Mutating a minibinder against a Nocardioides acetyltransferase

The surface covered by this 92-residue minibinder was a largely hydrophobic strand, with its neighbouring helices and loops, on a GNAT family acetyltransferase from Nocardioides. Every structure and binding effect described here was computed, not measured.

Target sequence: MLVELATHENSAHAVQASTEAWRRMLAHPAVVVLIAYVGEQPVGYVSGIRQLNLWVGEDIFAMDDLYVRAKARDRGIGGRLMAALAEFAAESDLLVTWGVREDNDAGHRFYRRLGATLRTKIVASWQPHAYRAYLDARS

Starting binder: LLKLIAILVSKILKSGGGPTLTDDDDDDDDVLIIVQLQAVRDGDDVSIVVELRVYSFDDDSPPARYRAVVGGDDDDDDAAARAALARLRRRR

Backbone model:
Amino acid sequence: MLVELATHENSAHAVQASTEAWRRMLAHPAVVVLIAYVGEQPVGYVSGIRQLNLWVGEDIFAMDDLYVRAKARDRGIGGRLMAALAEFAAESDLLVTWGVREDNDAGHRFYRRLGATLRTKIVASWQPHAYRAYLDARS
Amino acid sequence: LLKLIAILVSKILKSGGGPTLTDDDDDDDDVLIIVQLQAVRDGDDVSIVVELRVYSFDDDSPPARYRAVVGGDDDDDDAAARAALARLRRRR
Repeated sequence: MLVELATHENSAHAVQASTEAWRRMLAHPAVVVLIAYVGEQPVGYVSGIRQLNLWVGEDIFAMDDLYVRAKARDRGIGGRLMAALAEFAAESDLLVTWGVREDNDAGHRFYRRLGATLRTKIVASWQPHAYRAYLDARS
Repeated sequence: LLKLIAILVSKILKSGGGPTLTDDDDDDDDVLIIVQLQAVRDGDDVSIVVELRVYSFDDDSPPARYRAVVGGDDDDDDAAARAALARLRRRR
């Protein structure tokens, strides 16, 4: 499974990054990771962070990744993973939010089947080098 | 950590069947295990709560649920798995 996950995401580094990601997740107690096994084989996972959302004024669950191995995708494992996530979220009535790539049509269909609302928005990011340059220009 | 999770999954699969309970449940069983990992801070220490949900595709029963807490400083995977299994509780 790990090799397949790395190949699928063009992430040969994902195996090593997974170790560092696990360490980072353990440093943040709001992190939740669910892993699906068929027998002794891991076949998929979903992860995210419980966080306070200032707009809602309540905690939400910000989902980061949902992945199911290609050979296991037609077996409802993604649905089972999301069902387990929903049971976790229901303990505190959490809103579950996530992003999905615009070109991921299969993901869009899957999430709509879950009853999720899909909306587009522009997401901005401000890298450290860019905001440092902005600050230097102002001084 | 992945090794510890694999050990827990293996022990759950082995303990669910009993010694010689059935002979027809030994192949590609349609058993799905969802492992939920959540870090919990207790003072300065961080522990990992592991919940396992075992689904059977053959019946509509609610999944069997198991819960264990794993300390962050355990370096013996087998001893850590044995300790986690000893604290394992079937829930609801």

The binder's first strand paired with the target's through backbone hydrogen bonds, while its first helix lay over target Y37. Each trial mutated the parent, the best binder so far, and was compared with it.

Trial 1 made K3→R + S61→D, at helix and loop positions with no lasting hold on the target. Computed binding stayed about level. The new side chains made no steady contact either, which probably explains the indifference.

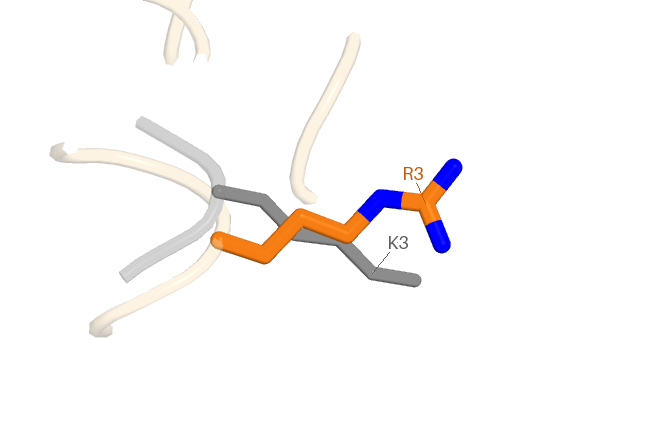
K3→R, with no target residue near enough to draw; close-ups show old side chains in gray, new ones in orange and target residues in blue. In every panel, a dashed line is a polar contact in that particular model; the text goes by what most predictions agree on, which may be fewer bonds.

Trial 2 combined V35→A + Q36→M + F57→L. On the pairing strand, V35 had touched target Y37 and Q36 target L34, while loop residue F57 grazed target R80. Predicted binding hardly moved, and the parent stayed. Alanine kept the backbone bond to target I35 but lost Y37, whereas methionine added target V32 and F88. Gains and losses may have cancelled.

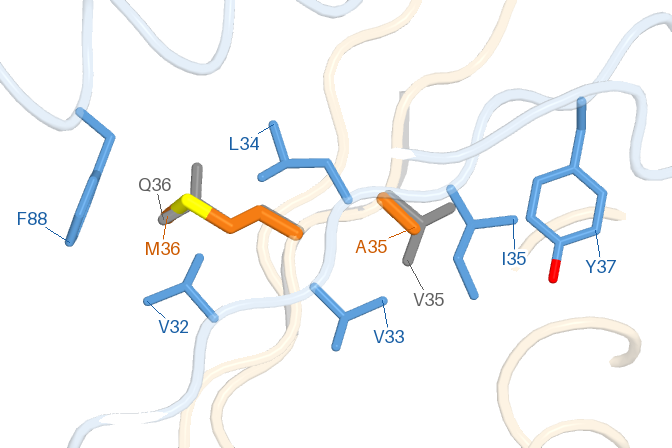
Q36→M and V35→A beside target V32, L34, I35, Y37 and F88.

Trial 3 tested L32→N + V35→Y + L37→Q, all on that strand. L32 had rested against target R80, and V35 and L37 had backbone bonds to target I35 and V33. The variant was predicted to bind worse. It could not be placed reliably on the target, so its contacts are unknown. Polar replacements for leucine, or a bulky tyrosine, may have disturbed the pairing.

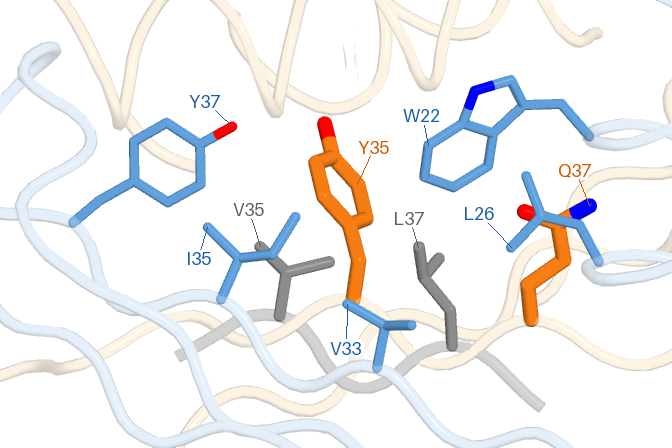
V35→Y and L37→Q with target W22, L26, V33, I35 and Y37.

In trial 4, L1→I + I34→M + I48→Y, binder L1 and I48 had skimmed target L26, and I34 had nestled among target L34, A36, L81 and A84. Computed binding was essentially unchanged, so nothing was kept. Methionine traded target L34 for R80, and tyrosine met target L26 and A27, but binder Y55 lost R80. These sites seemed to tolerate other hydrophobic shapes.

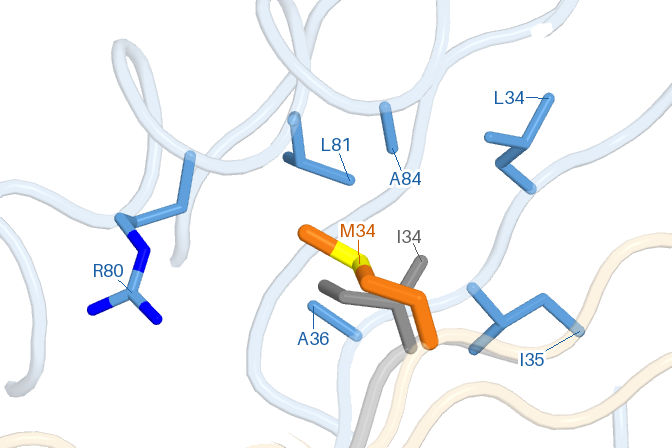
I34→M among target L34, A36, R80, L81 and A84.

Trial 5 introduced L13→F + A39→P + Y55→N. Helix residue L13 had covered target G39 and E40, A39 had brushed target L26 and P29, and Y55 had leaned on target R80. Computed binding went down. No trustworthy placement emerged to explain why, though proline lacks a backbone NH and could have distorted the first strand.

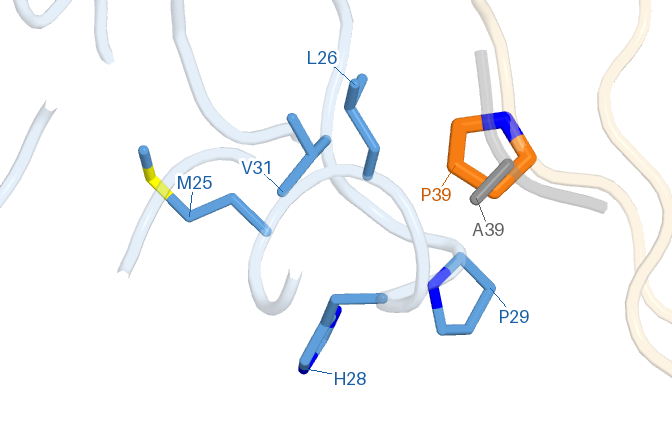
A39→P near target M25, L26, H28, P29 and V31.

Trial 6 made I33→V + F57→L + G71→P. I33 had paired with the backbone of target Y37, F57 had grazed target R80, and G71 had no steady partner. This binder was predicted to bind better and became the parent. Valine preserved the pairing, L57 reached target V38, and binder D28 gained a backbone bond to target G39. Proline may have stiffened its loop, but no mutation can take sole credit.

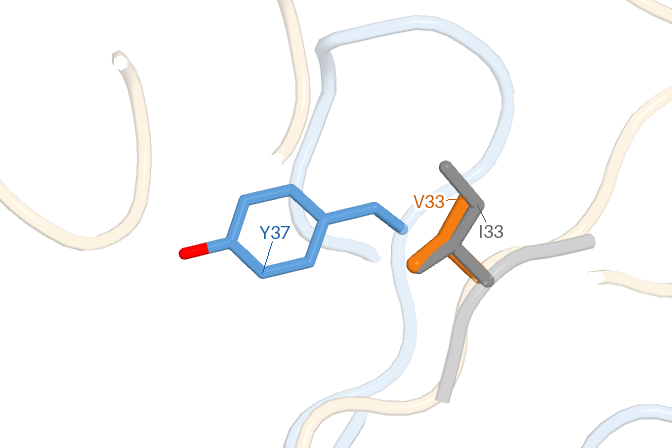
I33→V beside target Y37.

Trial 7 applied L1→M + V35→A + S56→V. L1 now lay against target L26, V35 against target Y37, and S56 just within reach of target R80. Computed binding went up, and all three were carried forward. A35 retained only its backbone bond, while binder L2 and S10 settled against target W22 and E40. The smaller alanine perhaps let the helix adjust, although it had brought no net gain in trial 2's combination.

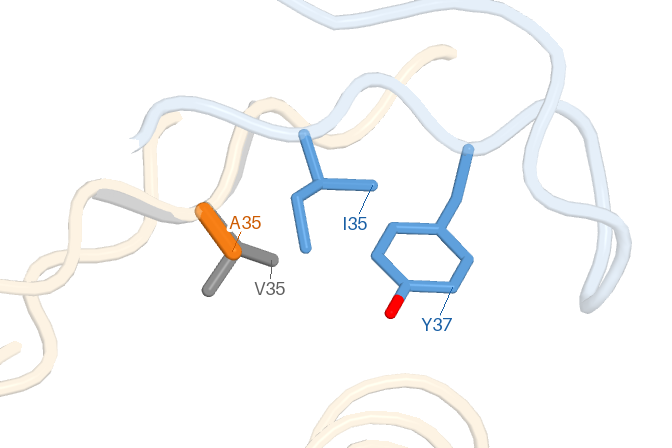
V35→A with target I35 and Y37.

Trial 8 paired R41→Y + R65→N. R41 had only brushed target P29, whereas R65, on the third strand, formed a salt bridge with target E87. The prediction was for worse binding. Tyrosine contacted P29 and hydrogen-bonded to the backbone of target A27, but asparagine had no steady partner. Losing contact with E87 may have outweighed the gains.

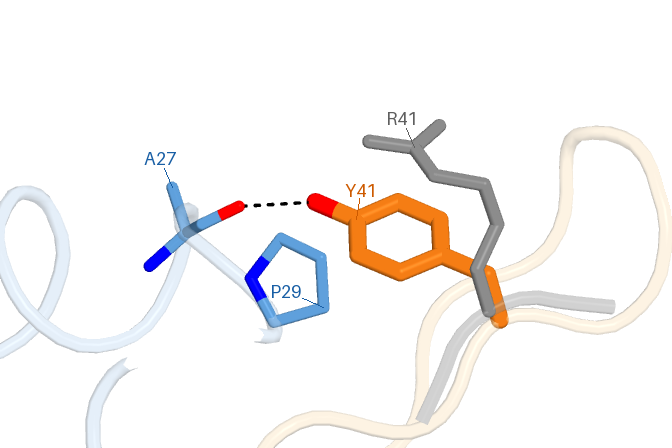
R41→Y next to target A27 and P29.

Trial 9 was D30→N + V31→A + L37→Y. D30 had lightly touched target R75, V31 had a backbone bond to target G39, and L37 sat against target L26. Computed binding fell. All three contacts faded or vanished, although tyrosine kept the strand pairing and met target I35. A frayed strand end or a poorly fitting ring could have been responsible.

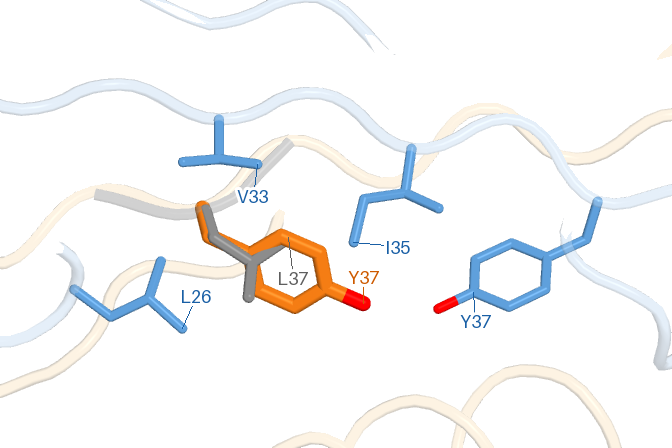
L37→Y among target L26, V33, I35 and Y37.

Trial 10 brought L13→P + I48→T + R53→L. L13 had covered target G39; on the second strand, I48 touched target L26, and R53 met target A84 and formed a salt bridge with E87. The result was predicted to bind worse. Proline and threonine made no lasting contacts, and leucine merely grazed A84. Binder S10 also lost its hydrogen bond to target E40, possibly because proline disrupted the helix.

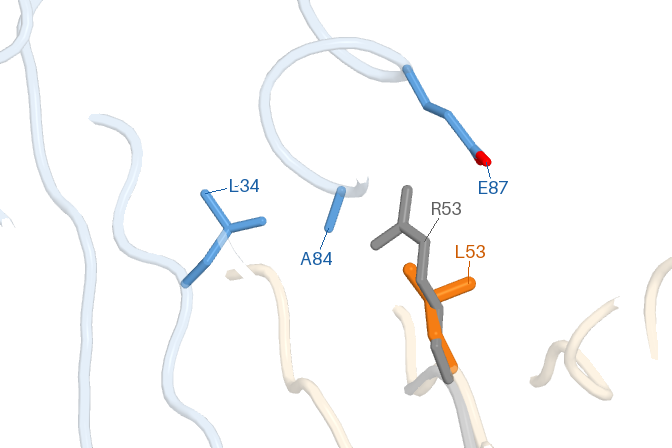
R53→L near target L34, A84 and E87.

Trial 11 changed the pairing strand with V33→K + L37→V + Q38→E. V33 had paired with target Y37, L37 had touched target L26, and Q38 had hydrogen-bonded to the backbone of target P29. Down went computed binding. The pairing survived, but valine fell short of L26, and glutamate could not donate glutamine's hydrogen bond. Binder I5 and S10 also lost their contacts, suggesting a shifted helix.

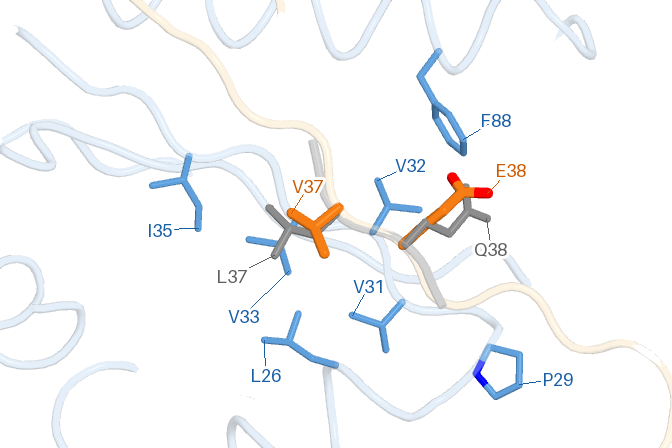
L37→V and Q38→E with target L26, P29, V32, V33 and I35.

Trial 12 tried M1→L + L4→V + I5→V at the binder's N terminus. M1 had skimmed target L26, L4 had no steady partner, and I5 touched target Y37. Worse binding was predicted. The contacts do not explain this, since L1 sat against L26 and V5 still reached Y37. Valine's weak helix propensity is one possibility.

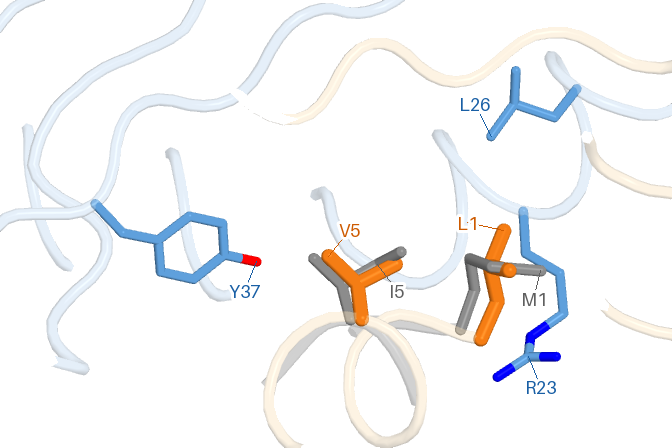
M1→L and I5→V beside target R23, L26 and Y37.

Trial 13 made Q36→M + R87→N. Q36 had touched target L34, while binder R87, in the second helix, had no regular partner. Computed binding rose, giving a new parent. Methionine spanned target V32, L34 and F88, a greasy patch that plausibly suited it better than an amide, and N87 stayed uninvolved. Still, Q36→M was never tested alone, and trial 2 had included it without net benefit.

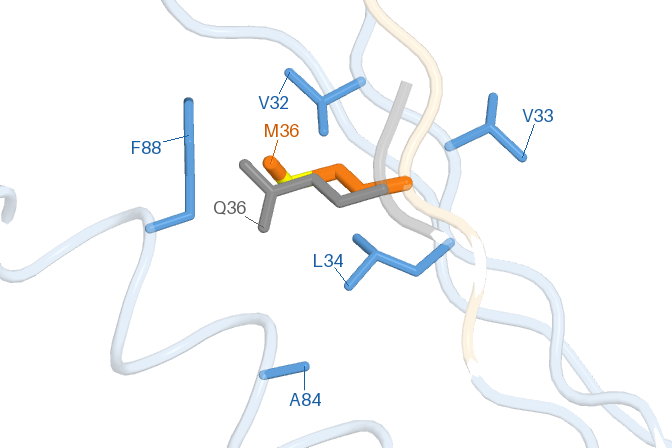
Q36→M with target V32, V33, L34, A84 and F88.

Trial 14 tested D29→S + V31→I + R65→Y. The backbone of D29 had bonded to target R75, V31 had hovered by target G39, and R65 had its salt bridge with target E87. Predicted binding held about steady, and the parent remained. Serine kept the bond, isoleucine paired with G39, and tyrosine only brushed E87. That salt bridge therefore looked dispensable, or at least open to compensation.

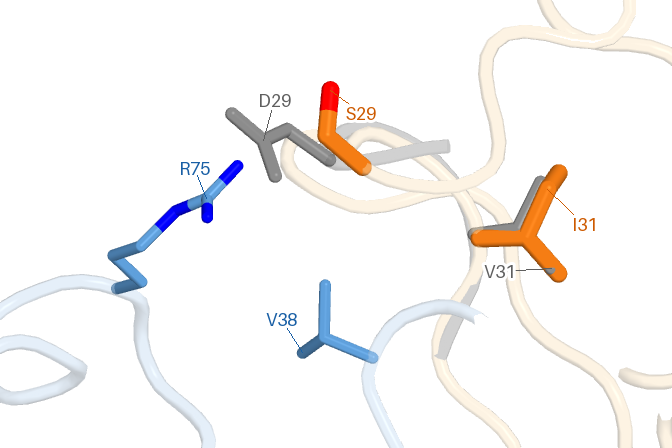
V31→I and D29→S near target V38 and R75.

Trial 15 combined S47→N + R65→Y + G72→L. S47 had no steady target contact, R65 bridged to target E87, and loop residue G72 grazed target R23. This variant was predicted to bind far worse. Its contacts offer no explanation: tyrosine hydrogen-bonded to E87, and leucine met target R23 and A27. Since R65→Y had been tolerated, suspicion falls on the others, perhaps because the loop needed glycine's flexibility.

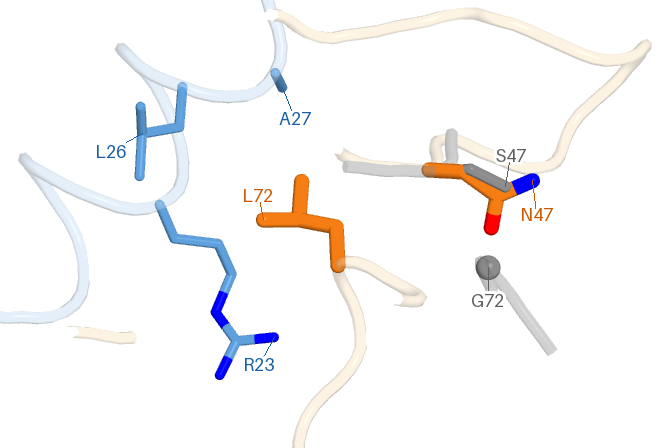
G72→L and S47→N with target R23, L26 and A27, the old binder overlaid on the new pose.

Trial 16 altered charges with D30→R + L37→E + R65→E. D30 had been marginally in touch with target R75, L37 lay against target W22 and L26, and R65 bridged to target E87. Computed binding dropped sharply. E37 kept only its backbone bond, and R30 and E65 had no steady partners. Placing carboxylate in a hydrophobic site was probably costly, as were like charges near R75 and E87.

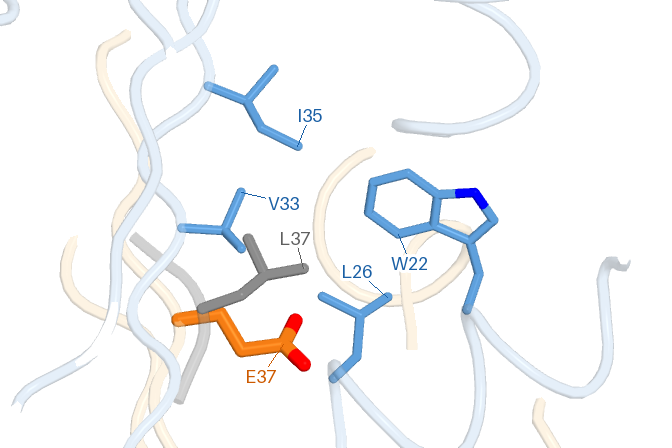
L37→E among target W22, L26, V33 and I35.

The best design was the parent from trial 13, predicted to bind far better than the start, with a confidently modelled interface. It carried L1→M + I33→V + V35→A + Q36→M + S56→V + F57→L + G71→P + R87→N.

Final binder: MLKLIAILVSKILKSGGGPTLTDDDDDDDDVLVIAMLQAVRDGDDVSIVVELRVYVLDDDSPPARYRAVVPGDDDDDDAAARAALANLRRRR

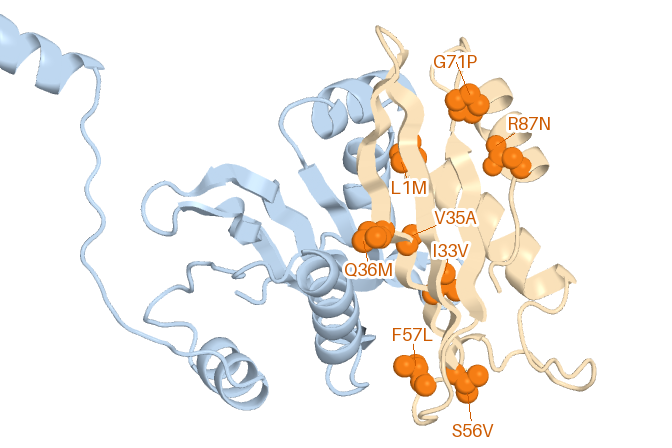
The final complex, with the target in pale blue, the binder in pale orange and side chains that differ from the start as orange spheres.

The predictions favor a binder strand whose positions 33, 35 and 37 pair with the backbone of target Y37, I35 and V33, with alanine sufficient at 35. Hydrophobic side chains carried the interface around it: binder L32 and I34 by target A36 and R80, M36 by target V32, L34 and F88, and L37 and I48 by target W22 and L26. Leucine at 37 looked especially worth keeping, as every variant replacing it fared worse, though each had other mutations too.

At the edges, the models favor an intact first helix over target Y37, G39 and E40, and arginine facing target E87, with binder position 65 somewhat negotiable. They argue against proline in that helix or the pairing strand, polar replacements for the strand's leucines, like charges opposite target R75 or E87 and, more tentatively, a bulky residue in place of binder G72.